# Fitting a nanobody to an acidic helix

How does a protein grip a surface that would be content with water? This site on L-dopachrome isomerase from Panagrolaimidae is a glutamate-rich helix bordered by loops of glutamine and proline. A binder must repay each polar group for the water it displaces, while finding something to pack against.

Target: MPVVVFSTDRQLPKEFDQKFVEFLGKTLNKPPENIFVKINDNQRLTLGGTQSPQGTAILEIKAVGIFNPVSNAEFSQKISEHLSEEIQIPPQRILIEFIDLNPSFVGKAGTTIEKLLSRQ

Starting nanobody: EVQLVESGGGTVQPGGSLRLSCEVSGTSFKILYMGWDRQAPGKQRELVATINVKGIINYADSVKGRFAISRDKDKNTVYLEMNNLKPEDTAVYYCDVLAADRPRKEFIESWGQGTQVTVSS

Here is the predicted structure of the unmutated complex.
């Protein structure tokens, strides 16, 4: 159950959301219907105090049990490639935080992810 | 190594038109987008336009409606049609490309040497 917060100073077309969720599903190997996405477009973002007309992006990707140094390098490459191709943000202006979640510290459906997983 | 060759610059009167082209050559790579920047004397380099392989385009506000970027779908060539040129469009125009080197998990950003565009009355 990934939770993704995507912030950018670019204005994103509405069609971006569906493409992004499908891309995240393939990249993270998770069902797209189980991916929560928060999109903050038109944000004031700087790198080193400067803005760029090509844009800037900060992503927080939170998930249970899929992050390690090897997979994170692959995720970073694939996500940066996707964003550069789709919306022309240069990779040097894309920052990605990978956050490993403890399933007992994540609430969903009135309970925790840990309890939901133990019912299987 | 990626190499870029710009052409088509020159001197025109205000209201005139020019067409710039840029050919990209080098090792095999996946092009993510191509584009044009410009730098006027005493000013910072600024974005003019970008285009990705699917034809999605981004323009600087100062050139919207006057400039048109396009690419040759069969070649790694990008064009900039510049119409209704104004003195403030005078600059060196640089072609750029962003590509992915997937085997090395690296990105390659390259610029050409630039081509001069001068708009004088």
């Amino acid at each position: 159950m990934p939770v993704v917060v995507f912030s950018t100073d670019r204005q994103l077309p509405k069609e971006f959301d569906q493409k992004f969720v499908e891309f995240l599903g393939k990249t993270l190997n998770k069902p797209p219907e189980n991916i929560f996405v928060k999109i903050n477009d038109n944000q004031r973002l700087t790198l080193g105090g400067t803005q760029s007309p090509q844009g800037t992006a900060i992503l927080e990707i939170k998930a249970v049990g899929i992050f390690n140094p090897v997979s994170n390098a692959e995720f970073s490459q694939k996500i940066s490639e996707h964003l550069s191709e789709e919306i022309q943000i240069p990779p040097q202006r894309i920052l990605i935080e990978f956050i490993d979640l403890n399933p007992s510290f994540v609430g969903k459906a009135g309970t925790t992810i840990e309890k939901l997983l133990s019912r299987q | 190594e990626v190499q870029l060759v710009e052409s088509g610059g020159g001197t025109v009167q205000p209201g005139g038109s020019l067409r710039l082209s840029c050919e990209v050559s080098g090792t095999s790579f996946k092009i993510l987008y191509m584009g044009w920047d410009r730098q006027a004397p005493g000013k910072q380099r600024e974005l003019v336009a970008t285009i990705n392989v699917k034809g999605i385009i981004n323009y600087a506000d100062s050139v919207k409606g006057r400039f048109a970027i396009s690419r040759d779908k069969d070649k790694n060539t990008v064009y900039l049609e510049m119409n209704n040129l104004k003195p403030e469009d005078t600059a060196v125009y640089y072609c750029d490309v962003l590509a992915a080197d997937r085997p090395r998990k690296e990105f390659i950003e390259s610029w050409g040497q630039g081509t001069q565009v001068t708009v004088s009355s």

All structures and binding changes here are computed predictions, not observations. Numbering runs sequentially along each chain, without an antibody scheme. Each round makes replacements in the incumbent, the best nanobody so far, mostly in its binding loops, CDR1 to CDR3.

## Round 1

Q: What happens with tryptophan in place of Lys105 and tyrosine in place of Phe107, both in CDR3?

A: The variant is far inferior by the score. Lys105 lies against target Glu74 and Gln77, and Phe107 against Gln77, Ser80, Glu81 and Pro91. With both enlarged, no reliable pose emerges, perhaps through crowding.

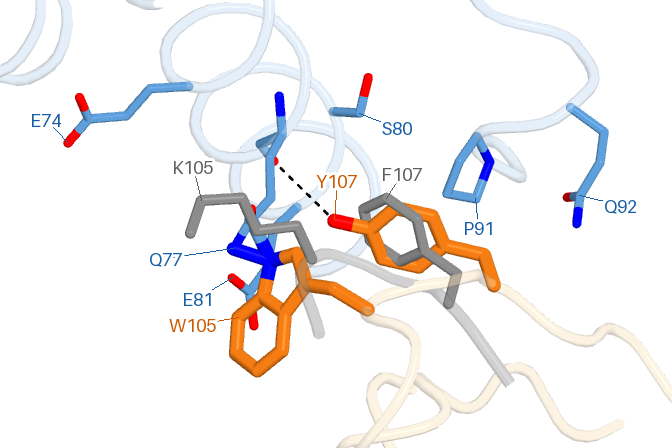
Tyr107 and Trp105 near target Glu74, Gln77 and Pro91, with old side chains gray, new ones orange and target residues blue. The close-ups each come from a single predicted structure, whose polar contacts are dashed; a bond that most other predictions lack is treated as absent in the text.

## Round 2

Q: How about lysine in place of Ile56 (CDR2), threonine in place of Arg102 and tryptophan in place of Phe107 (both CDR3)?

A: Expect a much weaker binder. Ile56 only grazes the target, but Arg102 forms a salt bridge with target Glu81, which threonine cannot reproduce. The variant's placement is uncertain, and Phe107 has changed too, so blame cannot be assigned.

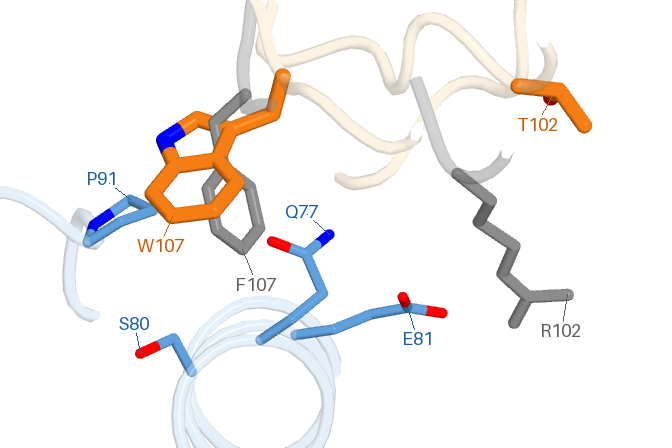
Trp107 and Thr102, overlaid on the earlier pose, near target Glu81 and Pro91.

## Round 3

Q: Take asparagine in place of Tyr33 (CDR1), asparagine in place of Thr50 (CDR2) and threonine in place of Ala100 (CDR3). What follows?

A: By the score, this is greatly inferior. Tyr33 hydrogen-bonds to target Gln54 and covers Ser84 and Gln88; Thr50 meets Gln88, and Ala100 meets Glu81. The replacements yield no settled pose, possibly because they sacrifice nonpolar packing.

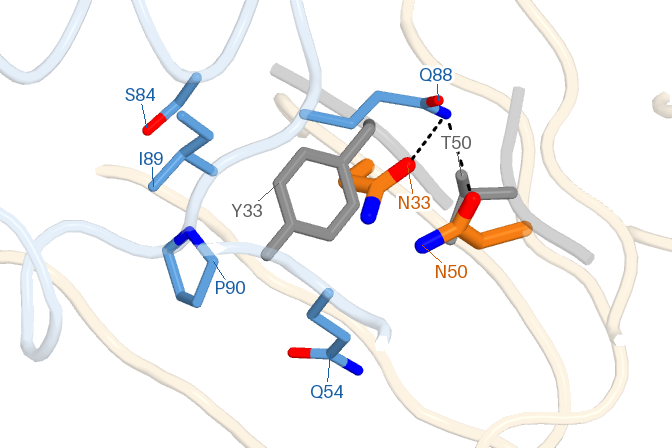
Asn33 and Asn50 near target Gln54, Ser84 and Gln88.

## Round 4

Q: What of serine in place of Leu32 (CDR1), with asparagine in place of Arg102 and glutamine in place of Lys105 (both CDR3)?

A: Much weaker binding is predicted, with no dependable pose. Leu32 rests on target Glu81 and Glu85, a reminder that glutamate has methylene groups to pack against. Serine offers less surface, and two positive charges also disappear from an acidic neighbourhood.

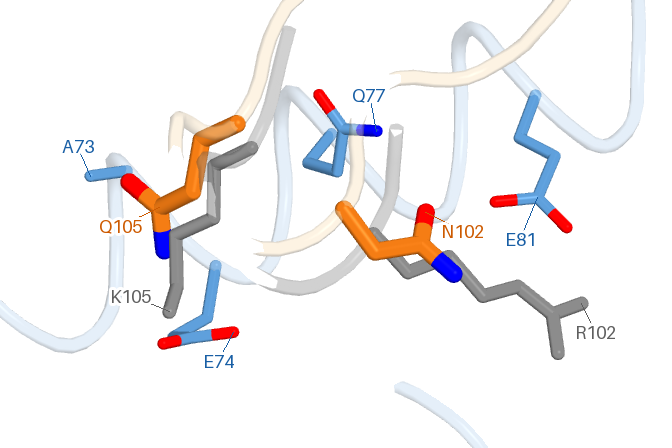
Gln105 and Asn102, overlaid on the earlier pose, near target Glu74, Gln77 and Glu81.

## Round 5

Q: And histidine in place of Tyr33 (CDR1), with glutamate in place of Lys105 (CDR3)?

A: The pair is inferior by a wide margin, and the model cannot place it. Histidine offers target Ser84 and Gln88 a smaller ring, while the new glutamate might repel target Glu74. Either could matter.

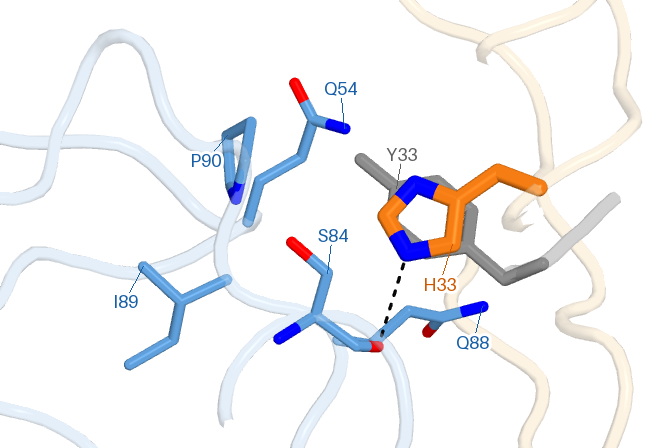
His33 near target Gln54, Ser84 and Gln88.

## Round 6

Q: Suppose we put serine in place of Leu32 (CDR1), threonine in place of Lys105 and lysine in place of Glu109 (both CDR3)?

A: A far weaker binder is expected. Two side chains that pack on the target helix shrink, and Glu109, which hydrogen-bonds to target Gln92, reverses charge. Without a trustworthy pose, we cannot separate these effects.

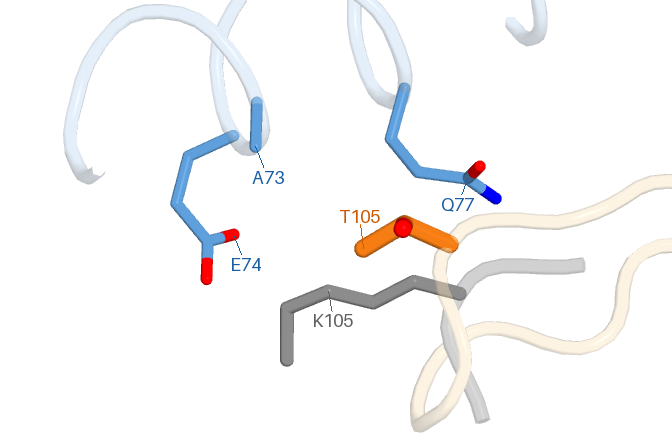
Thr105, overlaid on the earlier pose, near target Ala73, Glu74 and Gln77.

## Round 7

Q: What does threonine in place of Glu106, in CDR3, do?

A: The score is essentially level, and the incumbent stays. Glu106 skims target Gln77, whereas Thr106 hydrogen-bonds to it through the backbone. Meanwhile the binder's Lys105 stops packing on Gln77, so gain and loss may cancel.

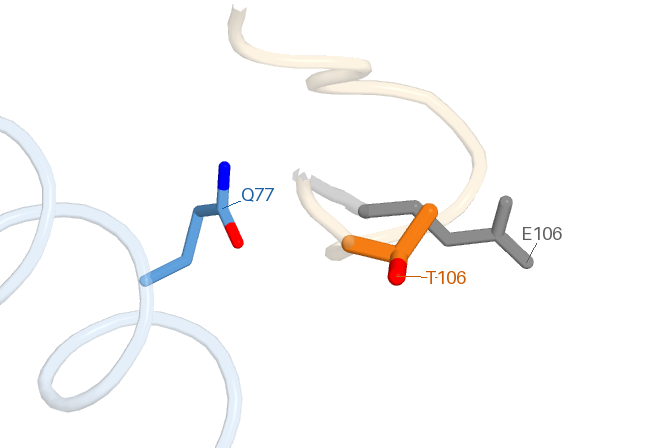
Thr106 beside target Gln77.

## Round 8

Q: How does tryptophan in place of Tyr33, in CDR1, fare?

A: It is far inferior by the score. This time the cause is isolated: the tyrosine's fit against target Gln54, Ser84 and Gln88 gives way to no clear pose. Being aromatic is apparently insufficient.

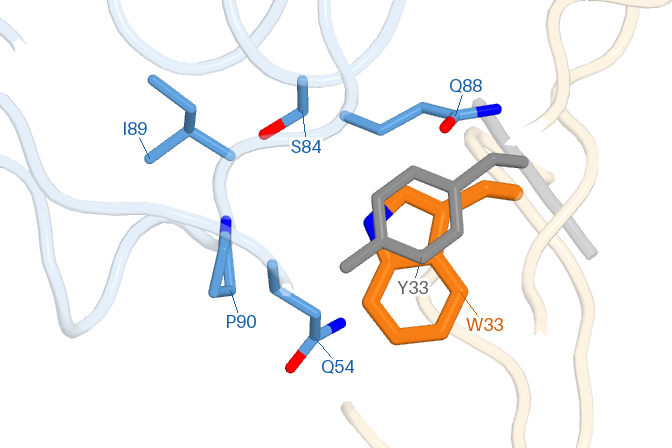
Trp33 near target Gln54, Ser84 and Gln88.

## Round 9

Q: What about serine in place of Asn58 (CDR2) and isoleucine in place of Glu109 (CDR3)?

A: Predicted binding is much weaker, and the pose unresolved. Asn58 only brushes target Arg10, Pro53 and Gln88, and isoleucine cannot keep Glu109's hydrogen bond to target Gln92. These modest contacts hardly explain so large a loss.

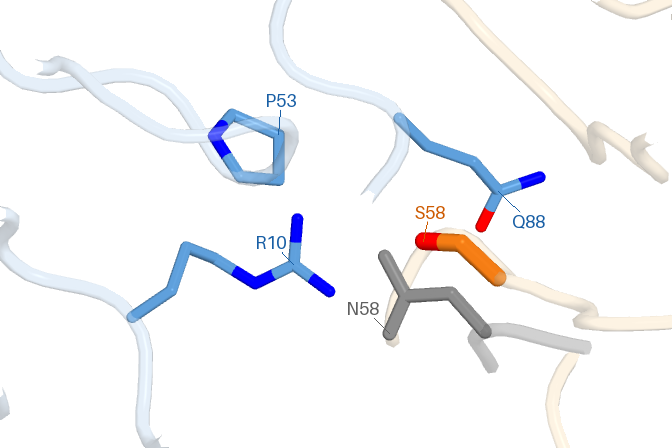
Ser58 near target Arg10, Pro53 and Gln88.

## Round 10

Q: Consider proline in place of Thr50 (CDR2), aspartate in place of Glu106 and tryptophan in place of Phe107 (both CDR3). What results?

A: A greatly inferior score results, with no convincing pose. Proline may distort the backbone facing target Gln88, and tryptophan may overfill Phe107's spot by target Pro91. Glu106 has little contact to lose.

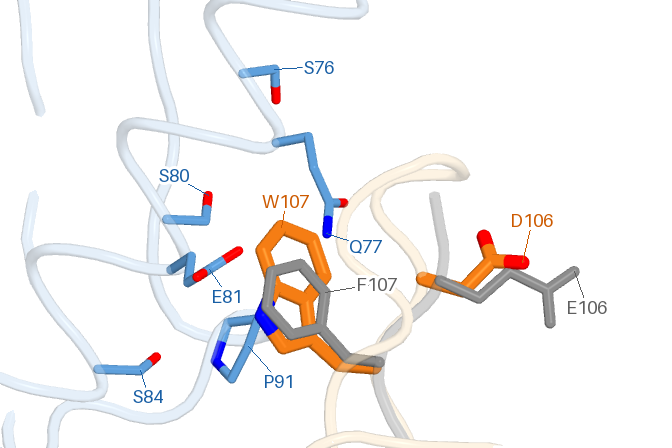
Trp107 and Asp106, overlaid on the earlier pose, near target Gln77, Ser80 and Pro91.

## Round 11

Q: And serine in place of Tyr33, alone in CDR1?

A: This is expected to bind far more weakly, and its placement is unclear. Serine keeps a hydroxyl but has no ring to cover target Ser84 and Gln88. Since tryptophan also fares badly, tyrosine's particular size and shape seem to matter.

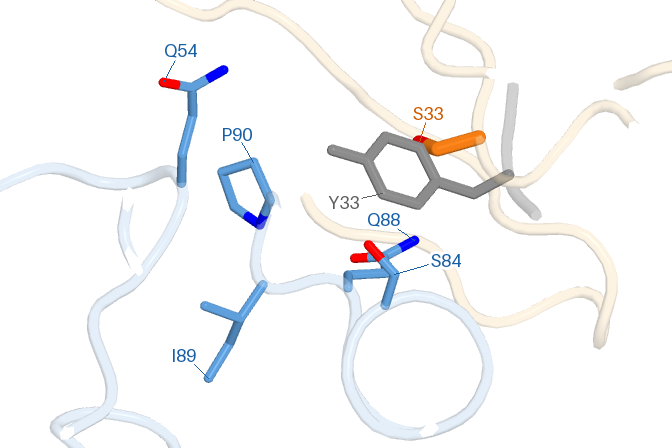
Ser33 near target Gln54, Ser84 and Gln88.

## Round 12

Q: What comes of asparagine in place of Ile56 (CDR2) and histidine in place of Arg102 (CDR3)?

A: The variant is superior by the score and becomes the incumbent. Asn56, like isoleucine, merely grazes target Glu86 and Gln88. His102 trades the salt bridge with target Glu81 for a hydrogen bond plus packing. A compact polar ring may suit both the carboxylate and its stem, though neither replacement is tested alone.

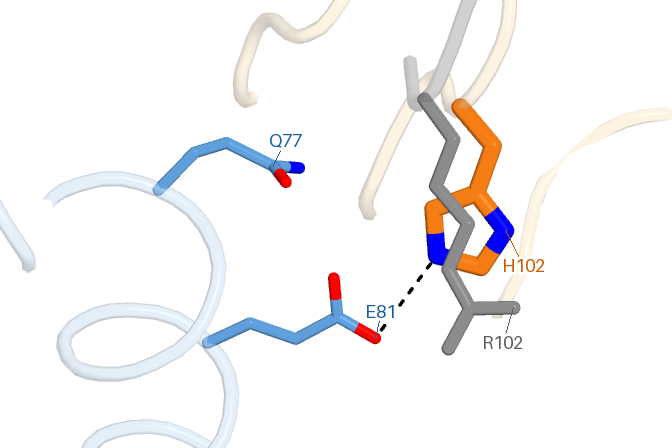
His102 beside target Gln77 and Glu81.

## Round 13

Q: Now what of threonine in place of Tyr33 (CDR1) and leucine in place of Phe107 (CDR3)?

A: We should expect a much weaker binder. Both rings go, one from target Ser84 and Gln88, the other from the patch between target Gln77 and Pro91. No firm pose remains; branched side chains may pack poorly here.

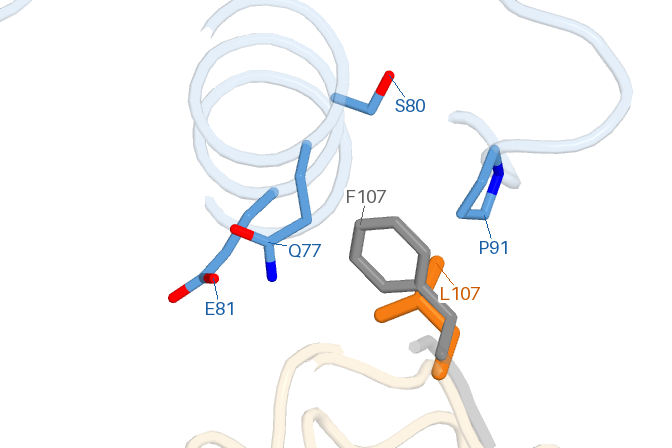
Leu107, overlaid on the earlier pose, near target Gln77, Ser80, Glu81 and Pro91.

## Round 14

Q: How about arginine in place of Leu32 (CDR1), isoleucine in place of Leu98 and tyrosine in place of Phe107 (both CDR3)?

A: The trio is far inferior by the score, with its pose in doubt. Arginine could in principle pair with target Glu81 or Glu85, but Leu32 already packs there. Leu98 and Phe107 both touch target Pro91, so that fit may suffer too.

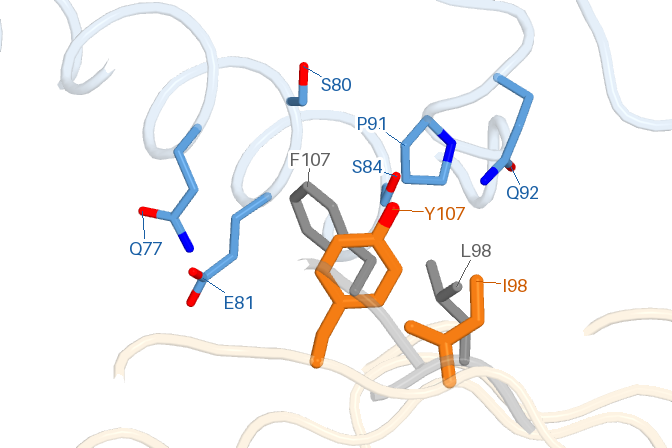
Tyr107 and Ile98, overlaid on the earlier pose, near target Ser80, Pro91 and Gln92.

## Round 15

Q: What happens with lysine in place of Tyr33 (CDR1) and tryptophan in place of Ala100 (CDR3)?

A: The prediction is much weaker binding, without a credible pose. Flexible lysine lacks the flat face that covers target Ser84 and Gln88. Ala100 now only skims target Glu81, yet that need not mean there is room for tryptophan.

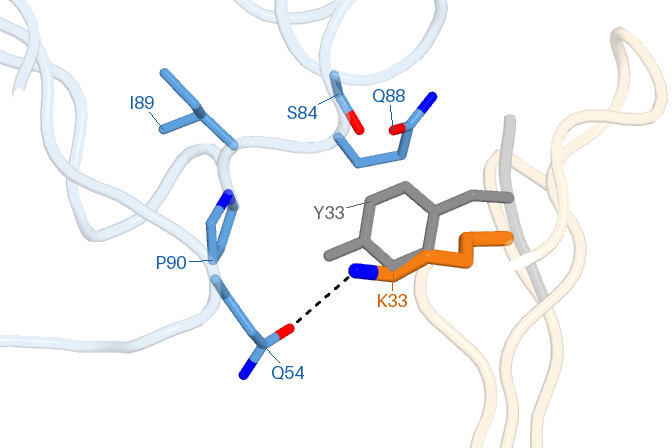
Lys33 near target Gln54, Ser84 and Gln88.

## Round 16

Q: What does arginine in place of Glu109, in CDR3, bring?

A: A stronger binder is expected, and it takes over as incumbent. Glu109 by now only brushes target Gln92; Arg109 lightly touches Gln54 and Pro90, while the binder's Lys105 loses a salt bridge with target Glu74. These contacts leave the gain unexplained, though overall charge may help near an acidic helix.

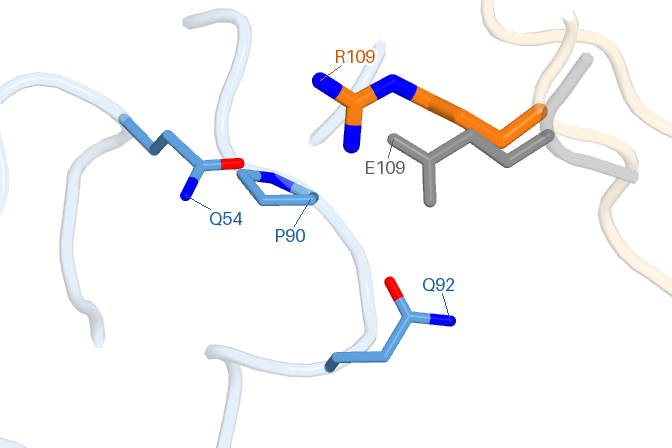
Arg109 near target Gln54, Pro90 and Gln92.

## Round 17

Q: What about tyrosine in place of Lys54, threonine in place of Ile57 (both CDR2) and valine in place of Ile108 (CDR3)?

A: Superior by the score, this becomes the incumbent. Lys54 forms a salt bridge with target Glu86 but sits near the like charge of target Lys19. Tyr54 instead packs on Glu85 and Glu86, plausibly relieving repulsion. Position 57 still grazes target Gln88, and 108 makes no lasting contact. The binder's Leu32 and Val53 gain packing on target Ser84 and Glu85, respectively. The three replacements cannot be credited separately.

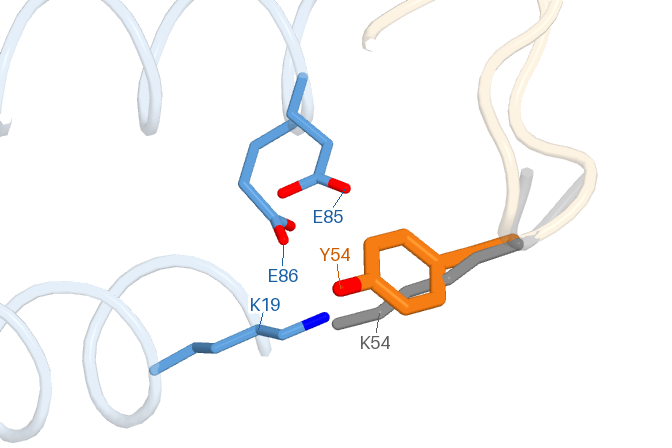
Tyr54 near target Lys19, Glu85 and Glu86.

## What the target asks for

The best design carries Tyr54, Asn56, Thr57, His102, Val108 and Arg109. It is far superior to the start by the score, and its interface is confidently modelled.

Final nanobody: EVQLVESGGGTVQPGGSLRLSCEVSGTSFKILYMGWDRQAPGKQRELVATINVYGNTNYADSVKGRFAISRDKDKNTVYLEMNNLKPEDTAVYYCDVLAADHPRKEFVRSWGQGTQVTVSS

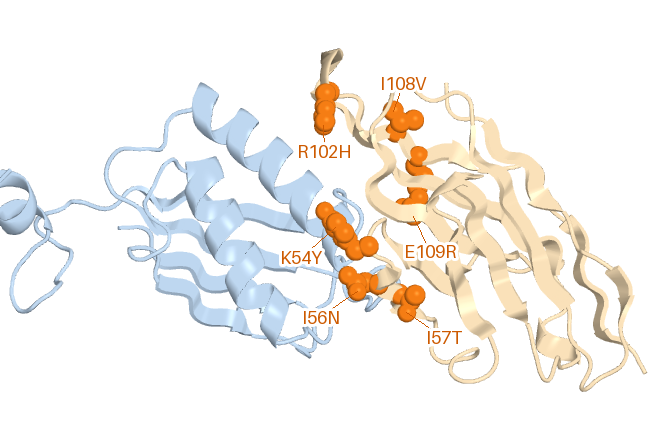
The final complex, with the target pale blue, the binder pale orange and side chains that differ from the start as orange spheres.

The predictions favor covering the acidic helix with well-fitted side chains. Binder Tyr33 is the clearest requirement, ending up packed on target Ser84 and Gln88 without its original hydrogen bond. Nonpolar Leu32, Leu98 and Phe107 cover the helix and target Pro91, though these are never changed singly.

Polar groups complete the fit. Binder Lys30 supplies salt bridges to target Glu81 and Glu85, Asn52 hydrogen-bonds to the helix backbone, and Asn58 to target Arg10 and Gln88. The favored combinations put rings against glutamates, histidine at 102 and tyrosine at 54, and arginine is preferred to glutamate at 109.

The predictions argue against replacing Tyr33, altering several packing residues at once, or keeping a salt bridge for its own sake when a like charge sits beside it.